# Nanobody edits against a halobacterial nuclear transport factor 2 family protein

An arginine on a helix, flanked by other basic side chains and a β-strand, marks one end of this site on a nuclear transport factor 2 family protein from Halobacteria. All the structures and effects described here were computed, and none was confirmed by experiment.

Target: MERDLVDVVWDALHERVGDDLRTVVQYDASSSAVKFRPDVRERYDLDERQQILDDAIVQQLSFSDQGSVFKTGDLKSFVRVFDEAWVLTWREPSNVKAGFLVSIQRDGEIATMEDVEYCIQYLDEEIEPRL

Starting nanobody (VHH): EVQLVESGGGLVQPGGSLRLSCAASGFSISDGAASWVRQAPGKGLEWIGRINSDGSTYYNPSLKSLVTISRDNSKNTLYLQMNSLRAEDTATYYCAKLVPVGEDEDYELYRRYWGQGTTVTVSS

The predicted pose of the binder on its target:
């Protein structure tokens, strides 16, 4: 697990969506690294932050076979849409227990769903080759 | 050294009950959240539930009526009680724990530890 990679992703996404960026998690089976916007971190106690980290890997594993129902190929990523946030889960193509979780303010001033798609493309194009 | 060791698996008939244990060493089981996860043969991991440091519990909705998570802090041990077992509950059951290993103001790093698992077979 590289701290540098979380920072690289954070910086790139923050350049796109500014202060609407809430959280970047990188996870695999043996570790999780997370960067929070300071006010977002303060909303959660330690148990709740650990729940967020466990949610990332459990949700990815729960949905990994959904693509076969629609015959549209493998599931690449999924987005949960909440009142205040989009929560993107991006799976590492070669490792079903690894990936990223990104949360972005949905009720903010900058980000739109187009920016969430940009985040998926950024992870596919710039981050995957480095994994 | 951090270790998690599951035990209590075995063969059980449909409708039966079983209690699994997860003995922790190298850290306190009550420091942060601890979880139970299972993997049926040929399937992905399925989250069962979590117990938080304050003792509150959360469960996978599909399993909520069948399982209870508890712990005994004096024995540093996590428990999973399973009732009304069915053939589809056949799986290897794991406990898991996140342990903080690094922190700055806006960055946190955790190590995730898994036990080796204990196998439950539900068969008539």
């Amino acid at each position: 697990m590289e701290r540098d990679l979380v920072d690289v992703v954070w910086d790139a996404l923050h350049e796109r969506v500014g202060d609407d960026l809430r959280t970047v998690v990188q996870y695999d089976a043996s570790s999780s690294a997370v960067k929070f916007r300071p006010d977002v971190r303060e909303r959660y106690d330690l148990d709740e932050r650990q729940q967020i980290l466990d949610d990332a890997i459990v949700q990815q594993l729960s949905f990994s076979d959904q693509g076969s129902v629609f015959k549209t190929g493998d599931l690449k990523s999924f987005v949960r849409v909440f009142d205040e946030a989009w929560v993107l889960t991006w799976r590492e193509p070669s490792n079903v227990k690894a990936g990223f979780l990104v949360s972005i303010q949905r009720d903010g001033e900058i980000a739109t769903m187009e920016d969430v798609e940009y985040c998926i493309q950024y992870l596919d194009e710039e981050i995957e080759p480095r994994l | 050294e951090v270790q998690l060791v599951e035990s209590g698996g075995g063969l059980v008939q449909p409708g039966g009950s079983l209690r699994l244990s997860c003995a922790a060493s190298g850290f306190s089981i009550s420091d942060g959240a601890a979880s139970w996860v299972r993997q049926a043969p040929g399937k992905g991991l399925e989250w069962i539930g979590r117990i938080n440091s304050d003792g509150s519990t959360y469960y996978n909705p599909s399993l909520k009526s069948l399982v209870t998570i508890s712990r005994d802090n004096s024995k540093n041990t996590l428990y999973l009680q399973m009732n009304s077992l069915r053939a589809e509950d056949t799986a290897t059951y794991y406990c898991a724990k996140l342990v903080p290993v690094g922190e700055d103001e806006d960055y946190e790093l955790y190590r995730r530890y898994w036990g080796q698992g204990t196998t439950v077979t539900v068969s008539s």

Numbering is sequential along each chain and follows no antibody scheme. In the starting model, that arginine, target Arg41, formed salt bridges with Glu103 and Glu108 of the binder's CDR3. The same loop paired its backbone with the target strand from Ser32 to Phe36, while CDR1, CDR2 and the framework lay along the target's helical stretch from Asp47 to Leu61.

## CDR2 beside the helix

R50D left the modelled interface essentially unchanged. Binder Arg50 had rested against target Gln51 and hydrogen-bonded to it, whereas aspartate hardly reached it. Binder Asn52 picked up a hydrogen bond to the same glutamine, which may have compensated. The starting design remained the current lead.

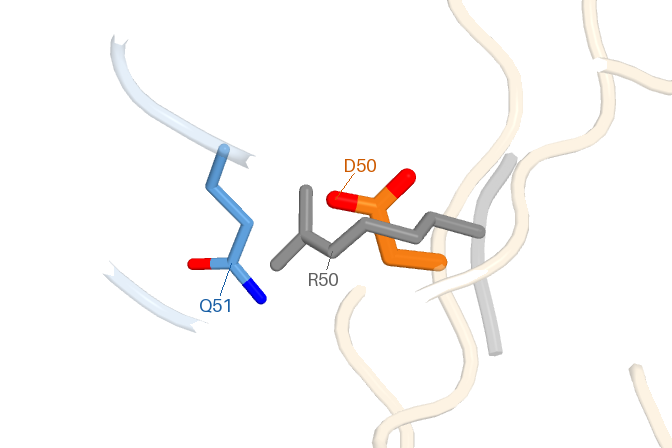
R50D beside target Gln51, with the old side chain in gray, the new one in orange and target residues in blue. Throughout, dashed lines are the polar contacts of just the one model drawn; the description keeps to bonds found in a majority of the models.

## CDR3 between strand and helix

For L98I/Y107L, the predicted effect was positive, and this variant became the current lead. Binder Ile98 kept leucine's contact with target Gln50, adding a backbone hydrogen bond to it and packing against Leu53. Binder Leu107 touched target Arg3 and Ala33, as tyrosine had, and also reached Val6 and Val34. Both aliphatic side chains plausibly fitted their nonpolar neighbours better, but neither edit can be credited alone.

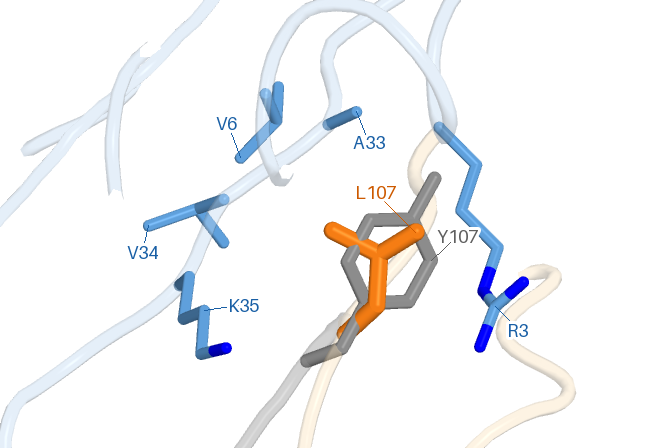
Y107L among target Arg3, Val6, Ala33, Val34 and Lys35.

With E108R, the modelled interface deteriorated sharply. Binder Glu108 had packed against target Phe36 and Arg41 and formed salt bridges with Arg41 and Arg49. Arginine preserved the backbone hydrogen bond to target Val34 but put a positive charge beside both target arginines. Turning attraction into repulsion probably explains the size of the loss.

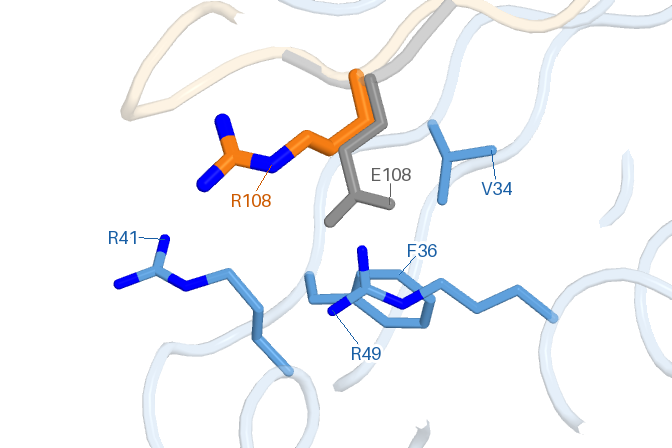
E108R with target Val34, Phe36, Arg41 and Arg49.

I98Y had a negative predicted effect. Tyrosine retained isoleucine's contacts, reached target Asp54 and hydrogen-bonded to the backbone of target Leu53. Meanwhile, binder Arg112 lost its own bonds to those same residues. The larger ring may have crowded its neighbour, a reminder that extra contacts at one position can come at another's expense.

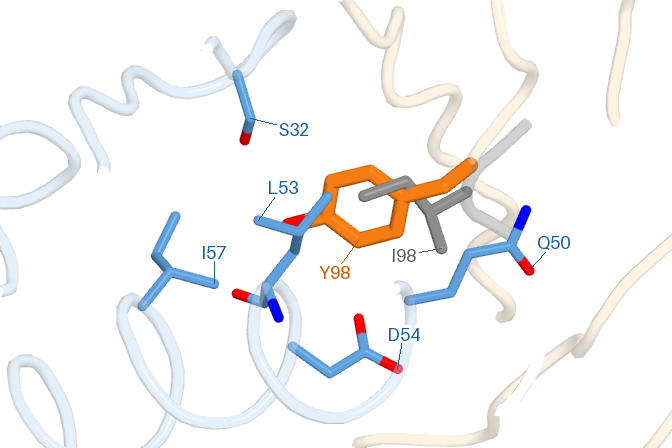
I98Y near target Ser32, Gln50, Leu53, Asp54 and Ile57.

L107G made the modelled interface deteriorate. Leucine had covered target Arg3, Val6, Ala33 and Val34, while glycine only grazed Arg3 and Val34. The salt bridge from binder Asp106 to target Lys35 also disappeared. Removing the side chain probably uncovered a small hydrophobic patch and made the loop more flexible.

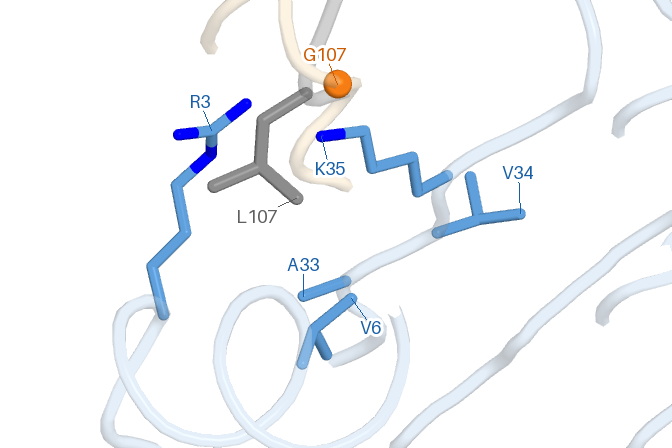
L107G against target Arg3, Val6, Ala33, Val34 and Lys35.

## Contacts across CDR2 and CDR3

The predicted effect of N52Y/L109S was negative. Binder Tyr52 kept asparagine's contact with target Asp47 and added packing and a hydrogen bond with Gln51. Binder Leu109 had sat against target Ala33, where serine made only glancing contact. Lost packing on the strand may have outweighed the gains on the helix, although the tyrosine could also have been responsible.

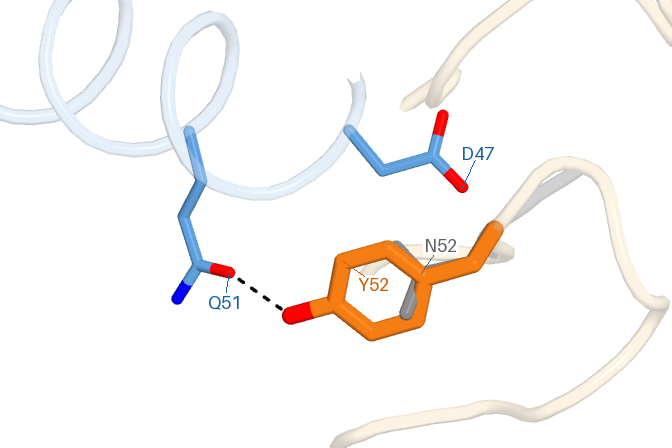
N52Y next to target Asp47 and Gln51.

Under I98H, the modelled interface deteriorated. Histidine held on to target Gln50 and Leu53 and added a hydrogen bond to target Asp54, but binder Arg112 lost its salt bridge to that aspartate and its hydrogen bond to target Ser32. As with tyrosine, a ring with a polar group seemed to suit this space less well than a compact aliphatic side chain.

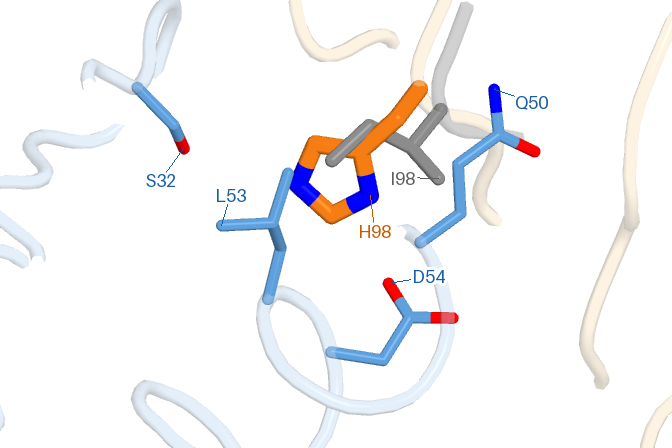
I98H with target Ser32, Gln50, Leu53 and Asp54.

N52I/L107G gave a negative predicted effect. Binder position 52 shifted its contact from target Asp47 to Gln51, and binder Gly107 again gave up the packing around target Val6 and Ala33. Since L107G had been unfavorable alone, it could account for the result, which says little about isoleucine at 52.

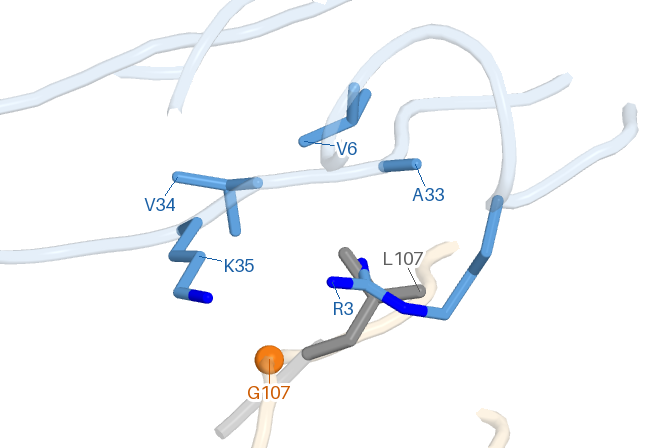
The L107G edit of N52I/L107G, with target Arg3, Val6, Ala33, Val34 and Lys35.

## CDR3 and the target's arginines

D104E was neutral in its predicted effect. Glutamate kept the salt bridge that binder Asp104 had made with target Arg3, though it no longer packed against that residue. Charge may matter more here than side-chain length. The current lead kept its aspartate.

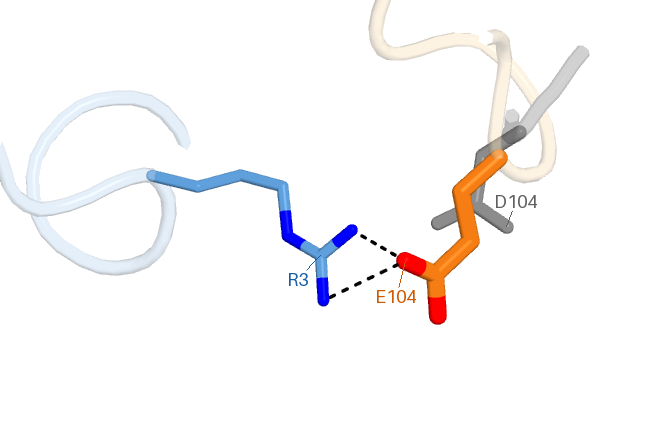
D104E beside target Arg3.

After E108Y, the modelled interface was about as good as before, and the edit was not carried forward. Tyrosine lost the salt bridges to target Arg41 and Arg49 but kept the backbone bond to Val34 and the packing against Phe36 and Arg41. Aromatic rings can interact favorably with both phenylalanine and arginine, which may have offset the missing charge.

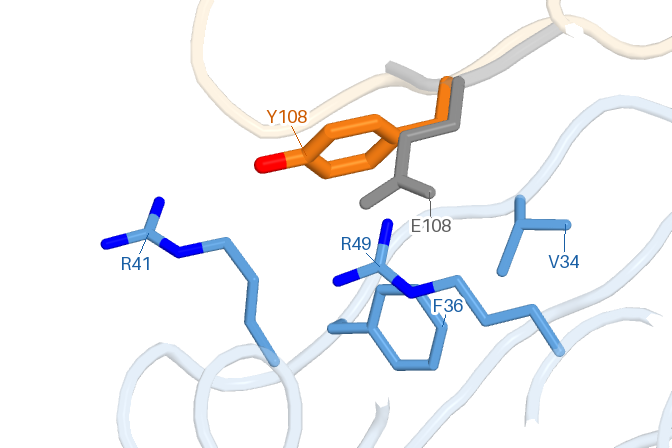
E108Y among target Val34, Phe36, Arg41 and Arg49.

E108I produced a negative predicted effect. Like tyrosine, isoleucine lost glutamate's salt bridges while still contacting target Val34, Phe36 and Arg41, so these contacts do not explain the difference. One reading is that a branched aliphatic group offered neither a negative charge nor an aromatic face to the arginines.

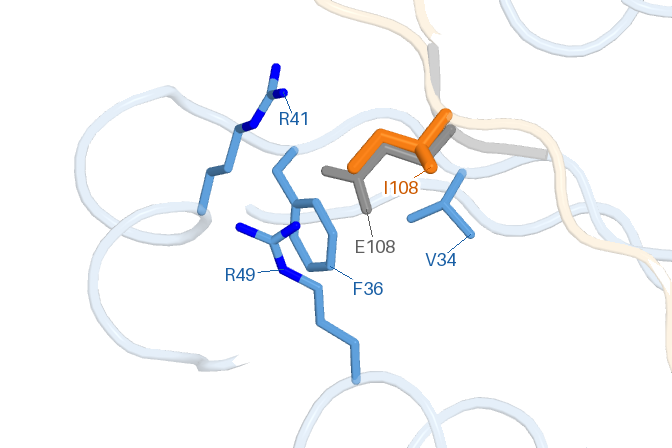
E108I facing target Val34, Phe36, Arg41 and Arg49.

## The base of CDR3 and the target loop

With I98T/R112L, the modelled interface deteriorated. Binder Thr98 exchanged the contacts with target Gln50 and Leu53 for a hydrogen bond to target Asp54. Binder Leu112 kept the contacts with target Ser30 and Ile57, but lost arginine's hydrogen bonds to Asp28, Ser32 and Leu53 and its salt bridge to target Asp54. Either the reduced packing at 98 or the change at 112 could have caused the decline.

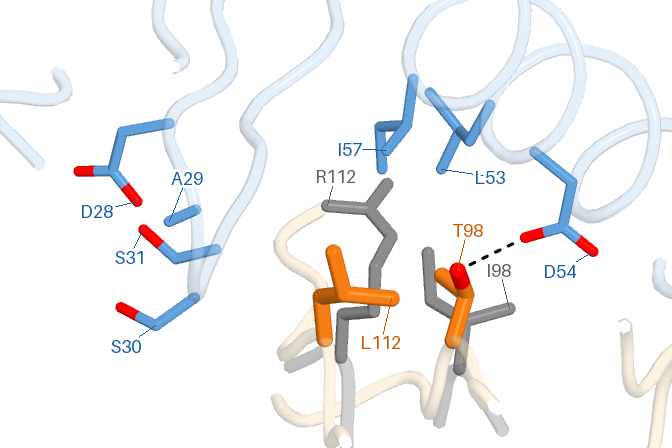
I98T/R112L with target Asp28, Ala29, Ser30, Ser31, Leu53, Asp54 and Ile57.

R112I improved the modelled interface and joined L98I/Y107L in the current lead. Isoleucine also gave up arginine's side-chain bonds, but it kept the backbone bond to target Ser30 and packed against Ala29 and Ser31 as well as Ser30 and Ile57. A close fit to this loop was apparently worth more than the polar network. Contacts along the helix shifted too and may have contributed: binder Gly32 gained a backbone hydrogen bond to target Asp47, and binder Arg50 left target Gln51.

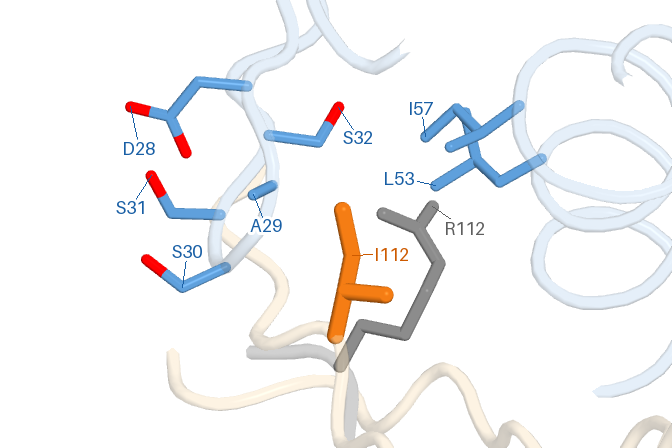
R112I beside target Asp28 through Ser32, Leu53 and Ile57.

## CDR2 and the polar face of the helix

For R50H, the predicted effect was strongly negative. In the current lead, binder Arg50 formed a salt bridge with target Asp54 and a hydrogen bond with Gln59. Histidine, shorter and mostly uncharged, only lay against target Gln51. Framework contacts from binder Leu45 to target Lys97 and from binder Trp47 to target Ser62 also vanished. R50D had been tolerated when the arginine engaged only Gln51, so its importance probably grew with its new partners.

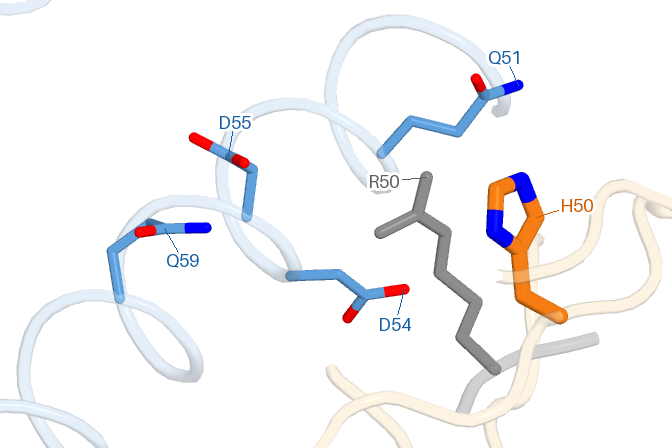
R50H near target Gln51, Asp54, Asp55 and Gln59.

N52V had a positive predicted effect and was kept. Valine packed against target Gln51, just as asparagine did in the current lead, and binder Lys97 lost a hydrogen bond to target Gln50. The contacts do not explain the gain, though a small nonpolar side chain may cost less to bury than an amide.

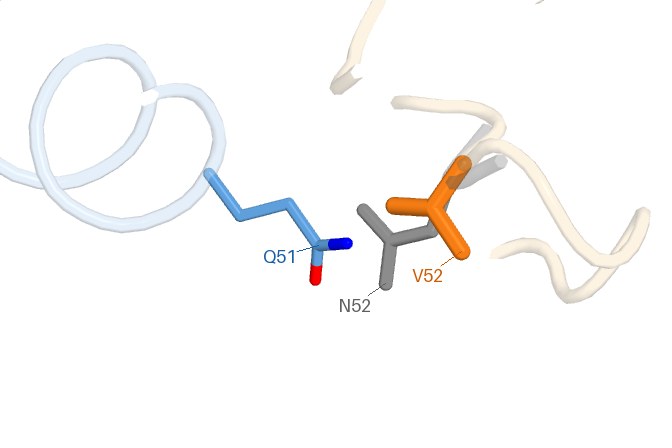
N52V against target Gln51.

## The whole interface

The best design overall was N52V/L98I/Y107L/R112I. Its interface was predicted with confidence and was greatly improved over the starting model.

Final nanobody: EVQLVESGGGLVQPGGSLRLSCAASGFSISDGAASWVRQAPGKGLEWIGRIVSDGSTYYNPSLKSLVTISRDNSKNTLYLQMNSLRAEDTATYYCAKIVPVGEDEDLELYRIYWGQGTTVTVSS

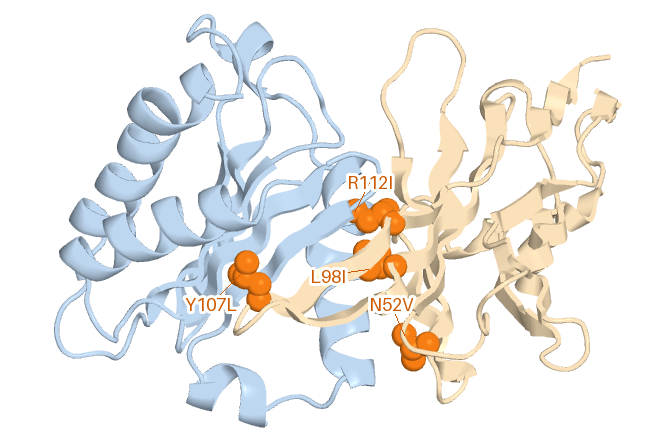
The final complex, with the target in pale blue, the binder in pale orange and the side chains of N52V/L98I/Y107L/R112I as orange spheres.

## What this target wants from a binder

The predictions favored a CDR3 whose backbone paired with target Ser30, Ser32 and Val34, supported by aliphatic side chains. Binder Ile98 lay against target Leu53 and Ile57, binder Leu107 against target Arg3 and Val6, and binder Ile112 between the target's Ser30 loop and Ile57. Acidic CDR3 residues met the target's basic patch, with aspartate or glutamate at 104 facing Arg3 and glutamate at 108 facing Arg41 and Arg49. Tyrosine was a tolerated alternative at 108.

Along the helix, the models preferred valine to asparagine at binder position 52, beside target Gln51. Once Ile112 was present, they also favored the long, positive side chain of binder Arg50, which reached target Asp54 and Gln59. Framework residues Leu45, Trp47 and Trp114 of the binder covered the nonpolar surface around target Val58 and Leu61, though they were never varied.

The predictions argued most strongly against a positive charge at binder position 108 and against histidine in place of a salt-bridged Arg50. They also disfavored isoleucine at 108, tyrosine or histidine at 98, and glycine at 107. Several variants gained hydrogen bonds and still fared worse, so a new polar contact is best judged together with the packing and charge pairs it displaces.